The target, a TnpV protein from Emergencia sp. 1XD21-10: MNKRKISGERRKRMDLQKEEISYRKMGNVYLPEFQEDSEELIMEETVGKYGMMRARFLYEEKGATYSSMNLQGTLLPHLKEVNQTAEEMREMLIQKRVEALGLSEEMKNENPIKWVSSMQQITMEVENAIERELITI

The starting binder, a 113-residue nanobody: QVQLVESGGGLVQPGRSLRLSCAASGYDLRFFSVAWYRQAPGKQRELVASIDRNGSTNYADSVKGRFTISRDNGKNTVYLQMNSLKPEDTAVYYCNVRALDYWGQGTQVTVSS

A model of the two together, with the target as the first chain:
């Protein structure tokens, strides 16, 4: 789990393809580290929200898997795939729940407070399911 | 609001077959790993079979070769085909979706001559 720090390291977290910019200068197998909140923002732009969540989980809870996948060059493709799957899942599950509960554009216009609270509940339920199915496995 | 309903249990003679069904409402099972568990009287609940969203399956050694888990996403249902049933298979069978923290109510399977 030893990781090459990109300057300004503040904490040990997940990392990925930003390594290709800093990483190439060394020619060695270095694992970039999550050092700052700005590095998390860069990773999220690269692999998406759910890819970032998956990366963080692997780094914190399955560090050997994280390091192995990073060294083999399979980590970034995995994180992107997780994000794509999670986004598809989110869209379809939210739609299914909205249909099951009868939420409509008319209700949104007539009772926006209730509509917003219902959508927030559905979104939270779906996000929890995505995390359990794809992120923390 | 979200429900898992097991069905297909019953009393059968050794060597016969049953097909259990787990139907879901309120959520689309297509995206979820689903498992069958069973619990015999006085015993702990044990995993029997599981199937993930991609169709990959896993089986307990005691049922391998006899039981088959499958999914029909069009019916939002997961099945357990149980062949060559033995008295040791007698139990309440439960359907479970871990990501949703949901369990069905169970369906009784009794194998007796």
């Amino acid at each position: 789990m030893n990781k090459r720090k990109i300057s300004g390291e503040r904490r040990k977290r997940m990392d990925l393809q930003k390594e290709e910019i800093s990483y190439r200068k060394m020619g060695n197998v270095y694992l970039p580290e999550f050092q700052e909140d700005s590095e998390e923002l860069i990773m999220e732009e690269t692999v998406g929200k759910y890819g970032m969540m998956r990366a963080r989980f692997l780094y914190e809870e399955k560090g050997a898997t994280y390091s192995s996948m990073n060294l083999q060059g399979t980590l970034l493709p995995h994180l992107k795939e997780v994000n794509q799957t999670a986004e598809e899942m989110r869209e379809m599950l939210i739609q299914k729940r909205v249909e099951a509960l009868g939420l409509s554009e008319e209700m949104k216009n007539e009772n926006p407070i209730k509509w917003v609270s219902s959508m927030q509940q559905i979104t939270m339920e779906v996000e929890n399911a995505i995390e359990r199915e794809l992120i923390t496995i | 609001q979200v429900q898992l309903v097991e069905s297909g249990g019953g009393l059968v003679q050794p060597g016969r077959s049953l097909r259990l069904s787990c139907a879901a409402s309120g959520y689309d099972l297509r995206f979820f790993s689903v498992a069958w568990y069973r619990q015999a009287p006085g015993k702990q609940r044990e995993l029997v079979a599981s199937i993930d969203r991609n169709g990959s399956t896993n089986y307990a050694d005691s049922v391998k070769g006899r039981f088959t888990i499958s999914r029909d996403n069009g019916k939002n249902t997961v099945y357990l085909q149980m062949n060559s049933l033995k008295p040791e298979d007698t139990a309440v069978y439960y359907c479970n979706v871990r990501a949703l923290d949901y369990w069905g109510q169970g369906t009784q399977v009794t194998v007796s001559s």

The site was a helical surface, with the target's greasy Met89, Met92, Leu93 and Ala129 bordered by charged residues such as Lys96, Arg97, Arg132 and Glu133. The nanobody met it mainly through its CDR1 and CDR3 loops. Numbering runs sequentially along each chain, without an antibody scheme. Every structure and outcome here was computed, and none was measured.

## Candidate 1: Phe32Leu

The binder's Phe32, in CDR1, rested against the target's Met89, Leu93, Ala129 and Glu133. By prediction, Phe32Leu probably made little difference to binding, so the starting design remained the current lead.

Leucine only grazed Met89 and Glu133. Meanwhile the binder's Leu100 settled onto target Ala129, and its Ala99 lost packing against target Arg132. Gains and losses may have cancelled.

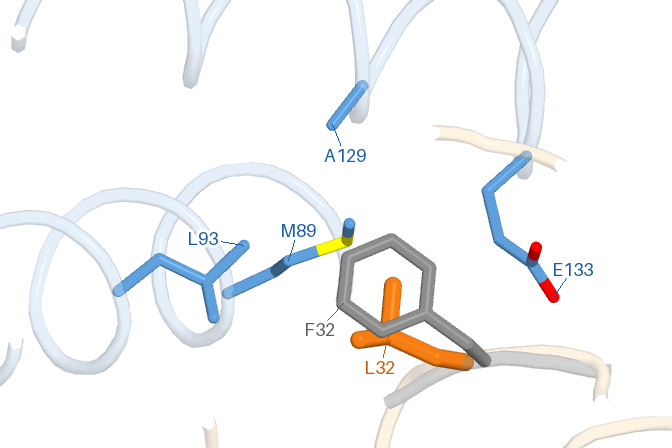
Phe32Leu, with the old side chain in gray, the new one in orange, and target Met89, Leu93, Ala129 and Glu133 in blue. The close-ups each come from a single predicted structure, whose polar contacts are dashed; the text counts only contacts that most of the models share.

## Candidate 2: Phe31Tyr

This substitution added a hydroxyl to a CDR1 ring lying on the target's Met89, Met92 and Leu93. Computationally, the variant bound less favorably than the current lead and was dropped. No reliable pose emerged, but a polar group may be costly to bury in so oily a patch.

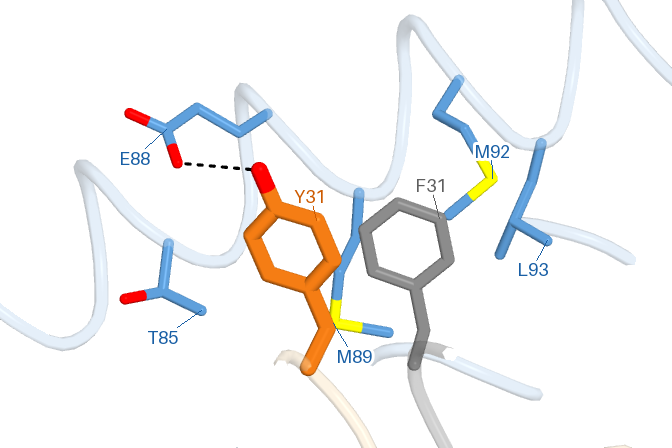
Phe31Tyr with target Thr85, Glu88, Met89, Met92 and Leu93.

## Candidate 3: Asp28Lys

Asp28, in CDR1, lightly touched the target's Leu93 and Lys96. Binding-wise, the Asp28Lys variant was predicted to be impaired, and it was set aside. The nanobody adopted a different pose, in which lysine found no lasting partner. Repulsion from Lys96 is a plausible cause.

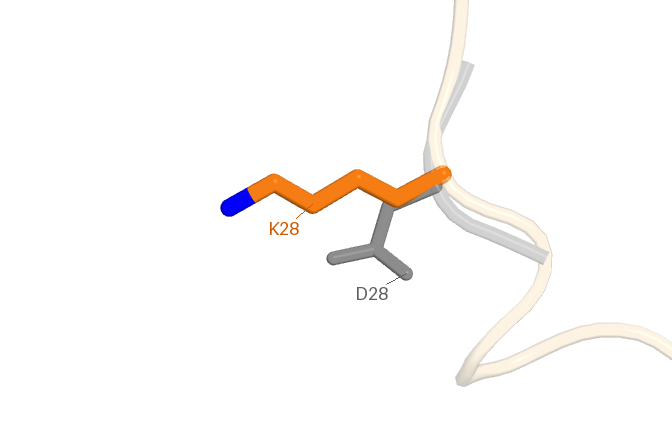
Asp28Lys, with the old binder laid onto the new pose and no target residue close enough to draw.

## Candidate 4: Asp28Asn

Asp28Asn kept the shape of the aspartate near target Leu93 and Lys96 but removed its charge. When it was introduced, the modelled complex was far weaker, and Asp28 stayed. The binder could not be placed with confidence, suggesting that the negative charge mattered more than its light contacts implied.

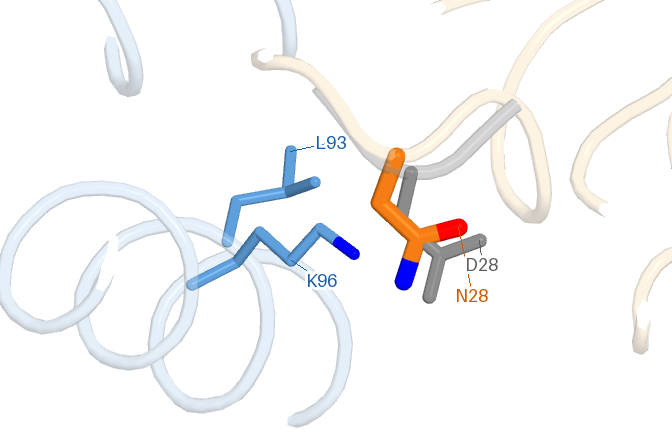
Asp28Asn laid onto the earlier pose, beside target Leu93 and Lys96.

## Candidate 5: Arg98Tyr + Leu100Phe

In CDR3, Arg98 brushed the target's Arg132, and Leu100 brushed its Ala129 and Arg132. Making both aromatic probably impaired binding severely, according to the prediction, and the pair was discarded. With no trustworthy pose and two simultaneous changes, this candidate alone could not assign blame.

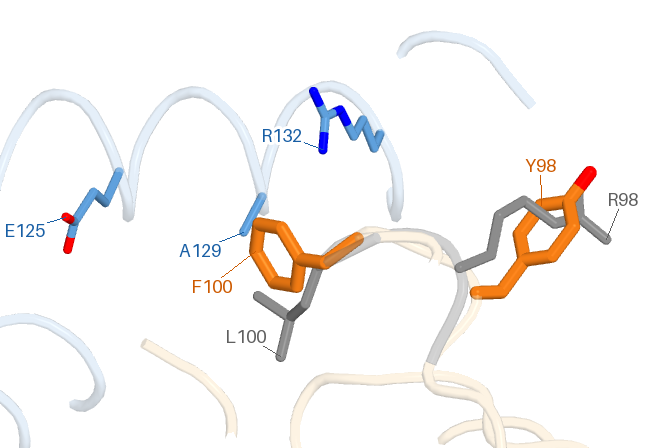
Arg98Tyr + Leu100Phe laid onto the earlier pose, with target Glu125, Ala129 and Arg132.

## Candidate 6: Phe32Gly + Ser33Asn

Phe32 covered the target's Met89, Leu93, Ala129 and Glu133, while its CDR1 neighbor Ser33 hydrogen-bonded to Glu133 through both backbone and side chain. Computationally, the double variant bound much less favorably than the current lead and was rejected.

Its pose was uncertain. Glycine removes packing surface and loosens a loop, and asparagine may not reproduce serine's bonding geometry, so either could have contributed.

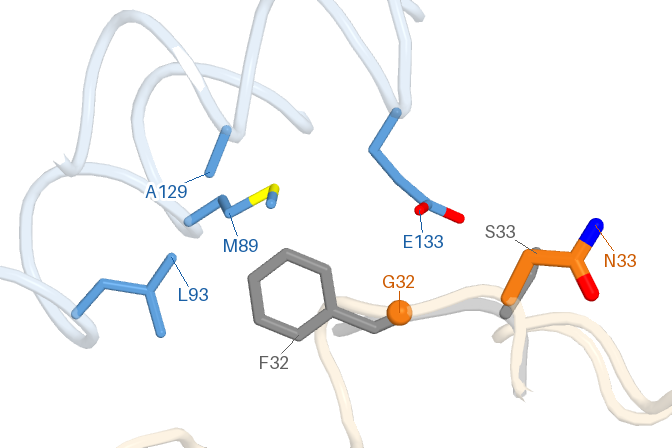
Phe32Gly + Ser33Asn laid onto the earlier pose, with target Met89, Leu93, Ala129 and Glu133.

## Candidate 7: Tyr27Trp + Phe32Leu

This CDR1 pair enlarged Tyr27, which leaned on target Arg97, and trimmed Phe32, which lay on target Met89, Leu93, Ala129 and Glu133. In predicted binding, the variant was improved, and it became the current lead.

Trp27 spread across the target's Leu93, Arg97, Glu125 and Val126, while Leu32 kept faint contact with phenylalanine's former partners. Since Phe32Leu alone had been neutral, the broader tryptophan ring likely supplied the gain, though the two may have cooperated.

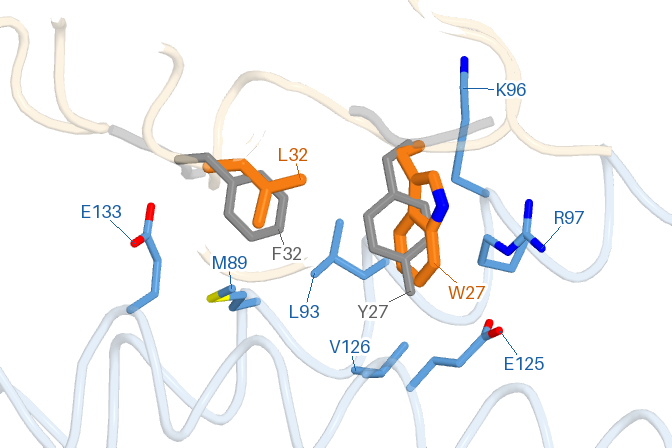
Tyr27Trp + Phe32Leu with target Met89, Leu93, Lys96, Arg97, Glu125, Val126 and Glu133.

## Candidate 8: Arg53Glu + Leu100Val

In the new lead, CDR2's Arg53 skimmed target Thr85 and Leu134, and CDR3's Leu100 skimmed target Glu125, Ala129 and Arg132. With both substitutions in place, the computed complex was much weaker, so neither was kept.

There was no dependable pose to explain why. A new negative charge might be unwelcome near the target's glutamates, or valine might be too short to reach the helix.

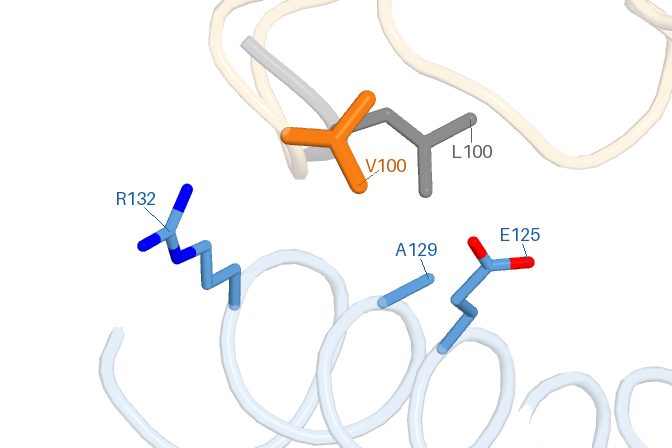
Leu100Val laid onto the earlier pose, with target Glu125, Ala129 and Arg132.

## Candidate 9: Arg98His

The binder's Arg98 now formed a salt bridge with target Glu133 and a hydrogen bond to the backbone of target Arg132. Arg98His probably left binding about the same in the model, and the current lead stood.

Histidine lost the salt bridge but bonded to Arg132 through its own backbone. The binder's Tyr102 also gained a hydrogen bond to target Glu125, perhaps compensating.

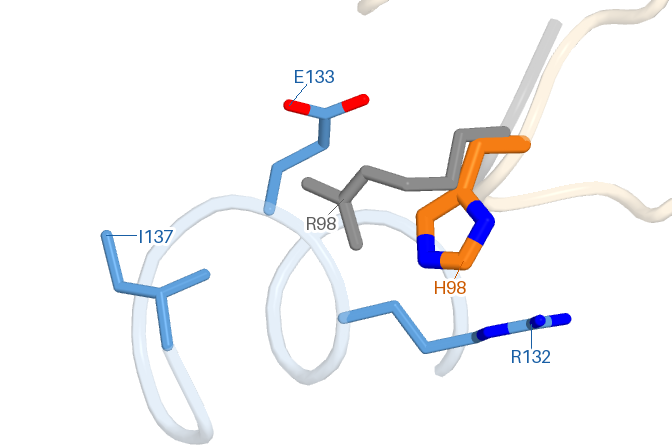
Arg98His with target Arg132, Glu133 and Ile137.

## Candidate 10: Asp28Ile

Asp28Ile put a branched hydrocarbon where the lead's aspartate sat against target Lys96. Computationally, this binder fared far worse than the current lead and was not retained. It had no convincing pose, possibly because isoleucine offers nothing to attract lysine's charge.

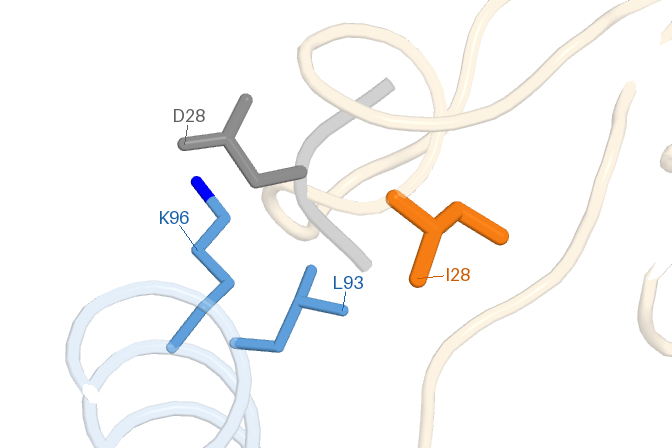
Asp28Ile laid onto the earlier pose, beside target Leu93 and Lys96.

## Candidate 11: Arg30Phe + Leu32Ile

Both CDR1 residues made glancing contacts: Arg30 with target Met92, and Leu32 with target Met89, Leu93, Ala129 and Glu133. Binding-wise, the variant was predicted to be badly impaired, leaving the lead unchanged.

Its placement was unresolved. Losing a charge at position 30 or branching close to the backbone at 32 could each have disturbed the loop.

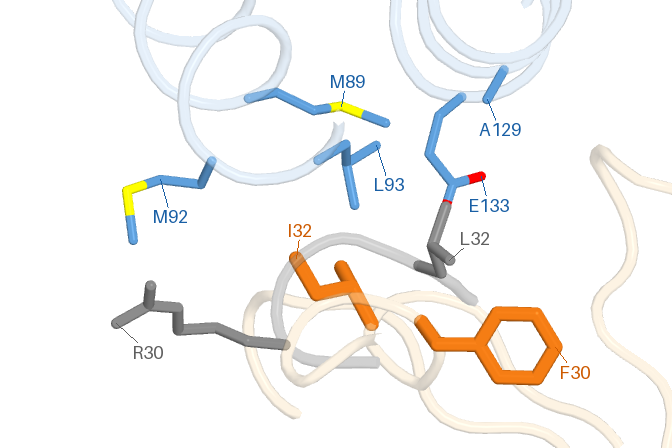
Arg30Phe + Leu32Ile laid onto the earlier pose, with target Met89, Met92, Leu93, Ala129 and Glu133.

## Candidate 12: Asp28Asn

Asp28Asn came up again, now in the binder carrying Trp27 and Leu32, where the aspartate pressed against target Lys96. When it was introduced, the predicted complex was far weaker, and aspartate was retained. Again no reliable pose emerged. Lysine, isoleucine and asparagine had all removed the negative charge, making that the simplest shared explanation.

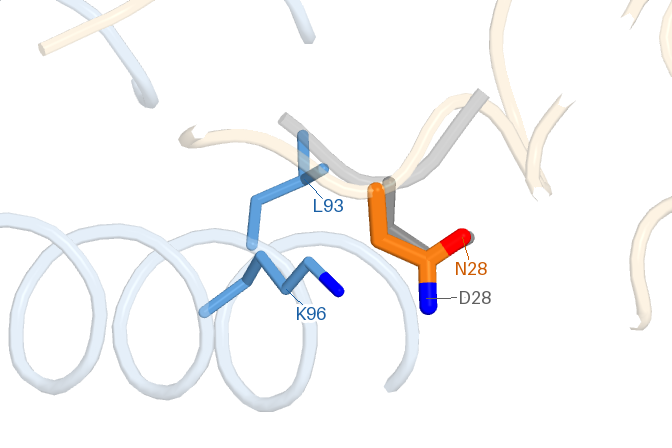
Asp28Asn laid onto the current lead's pose, beside target Leu93 and Lys96.

## Candidate 13: Leu32Trp

Leu32 sat loosely over the target's Met89, Leu93, Ala129 and Glu133. Judging by the prediction, Leu32Trp probably harmed binding greatly, and leucine stayed. The binder could not be positioned confidently. As phenylalanine and leucine had both been tolerated, tryptophan may have exceeded the available room.

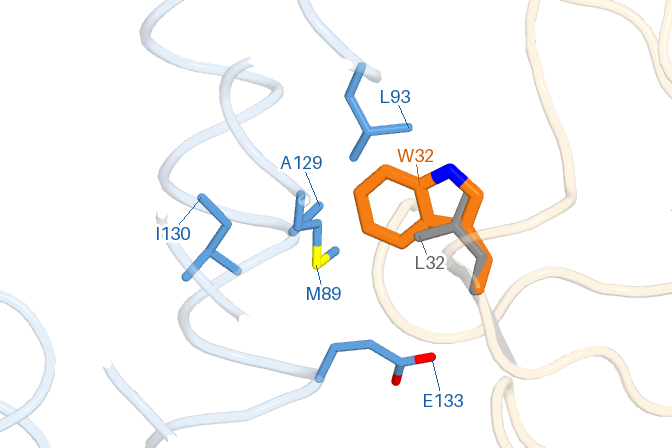
Leu32Trp laid onto the earlier pose, with target Met89, Leu93, Ala129, Ile130 and Glu133.

## Candidate 14: Leu100Phe

This time Leu100Phe came alone, replacing a CDR3 side chain that just reached target Glu125, Ala129 and Arg132. Computationally, the variant bound more favorably than the current lead and took its place.

Phe100 nestled against the target's Leu93, Glu125, Val126 and Ala129, while the binder's Trp27 gave up the first three. The binder's Gln1 gained a backbone-to-backbone hydrogen bond with target Ala100, its Val2 met target Leu101, and its Leu32 closed onto target Leu93. The ring apparently filled space that leucine could not. In hindsight, candidate 5's loss likely arose from Arg98Tyr or from the combination.

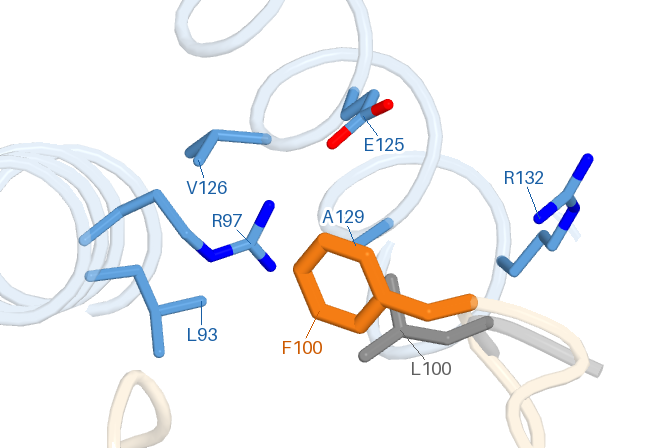
Leu100Phe with target Leu93, Arg97, Glu125, Val126, Ala129 and Arg132.

## Candidate 15: Phe100Tyr

Phe100Tyr added a hydroxyl to the ring lying on target Leu93, Glu125, Val126 and Ala129. Predicted binding was improved, and this variant became the current lead.

Tyrosine packed against only Glu125 and Ala129, so the contacts do not explain the gain. Its polar tip may suit this charged edge of the site.

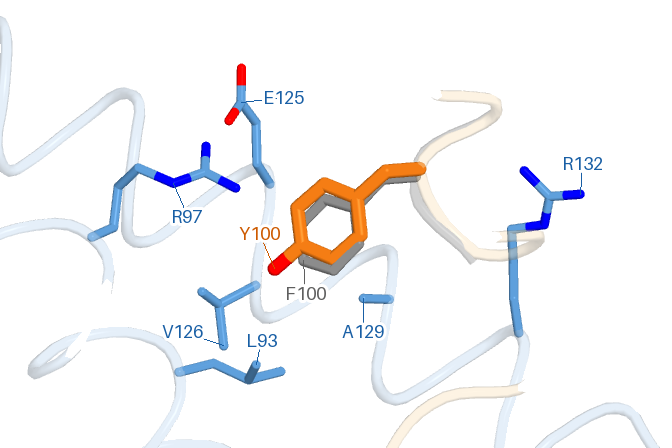
Phe100Tyr with target Leu93, Arg97, Glu125, Val126, Ala129 and Arg132.

## The final design

The best design carried Tyr27Trp + Phe32Leu + Leu100Tyr. It was predicted to bind far better than the starting nanobody, with a confidently modelled interface.

Its sequence: QVQLVESGGGLVQPGRSLRLSCAASGWDLRFLSVAWYRQAPGKQRELVASIDRNGSTNYADSVKGRFTISRDNGKNTVYLQMNSLKPEDTAVYYCNVRAYDYWGQGTQVTVSS

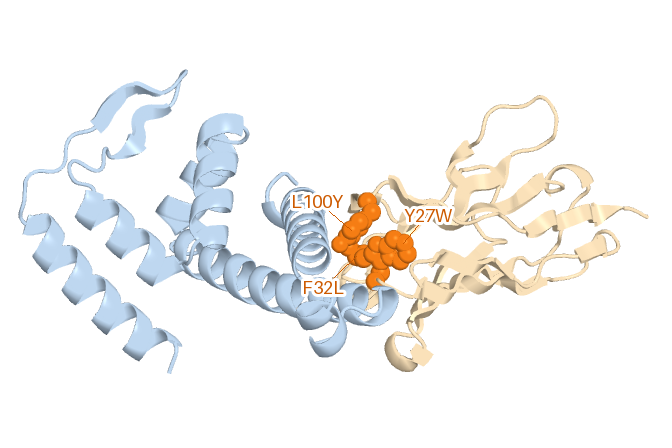
The whole final complex, with the target in pale blue, the binder in pale orange and the substituted side chains as orange spheres.

## What this target wants

In CDR1, the predictions favored a hydrophobic center with polar anchors on either side. The binder's Phe31 covered target Glu88, Met89 and Met92, and leucine or phenylalanine at 32 lay over target Leu93. Flanking them were an acidic Asp28 beside target Lys96 and a small Ser33 hydrogen-bonded to target Glu133, although serine was never changed alone. Tryptophan was favored at 27 alongside Leu32, but it was no longer a main contact in the final complex.

In CDR3, the predictions favored an aromatic ring at 100, preferably tyrosine, against target Glu125 and Ala129. The binder's Arg98 and Ala99 held target Arg132 and Glu133, with histidine tolerated at 98.

They argued against removing the charge at binder position 28, adding a hydroxyl at 31 or putting tryptophan at 32. Arg98Tyr, Phe32Gly, Ser33Asn, Arg53Glu, Leu100Val, Arg30Phe and Leu32Ile also deserve caution, though each was seen only as half of an unfavorable pair.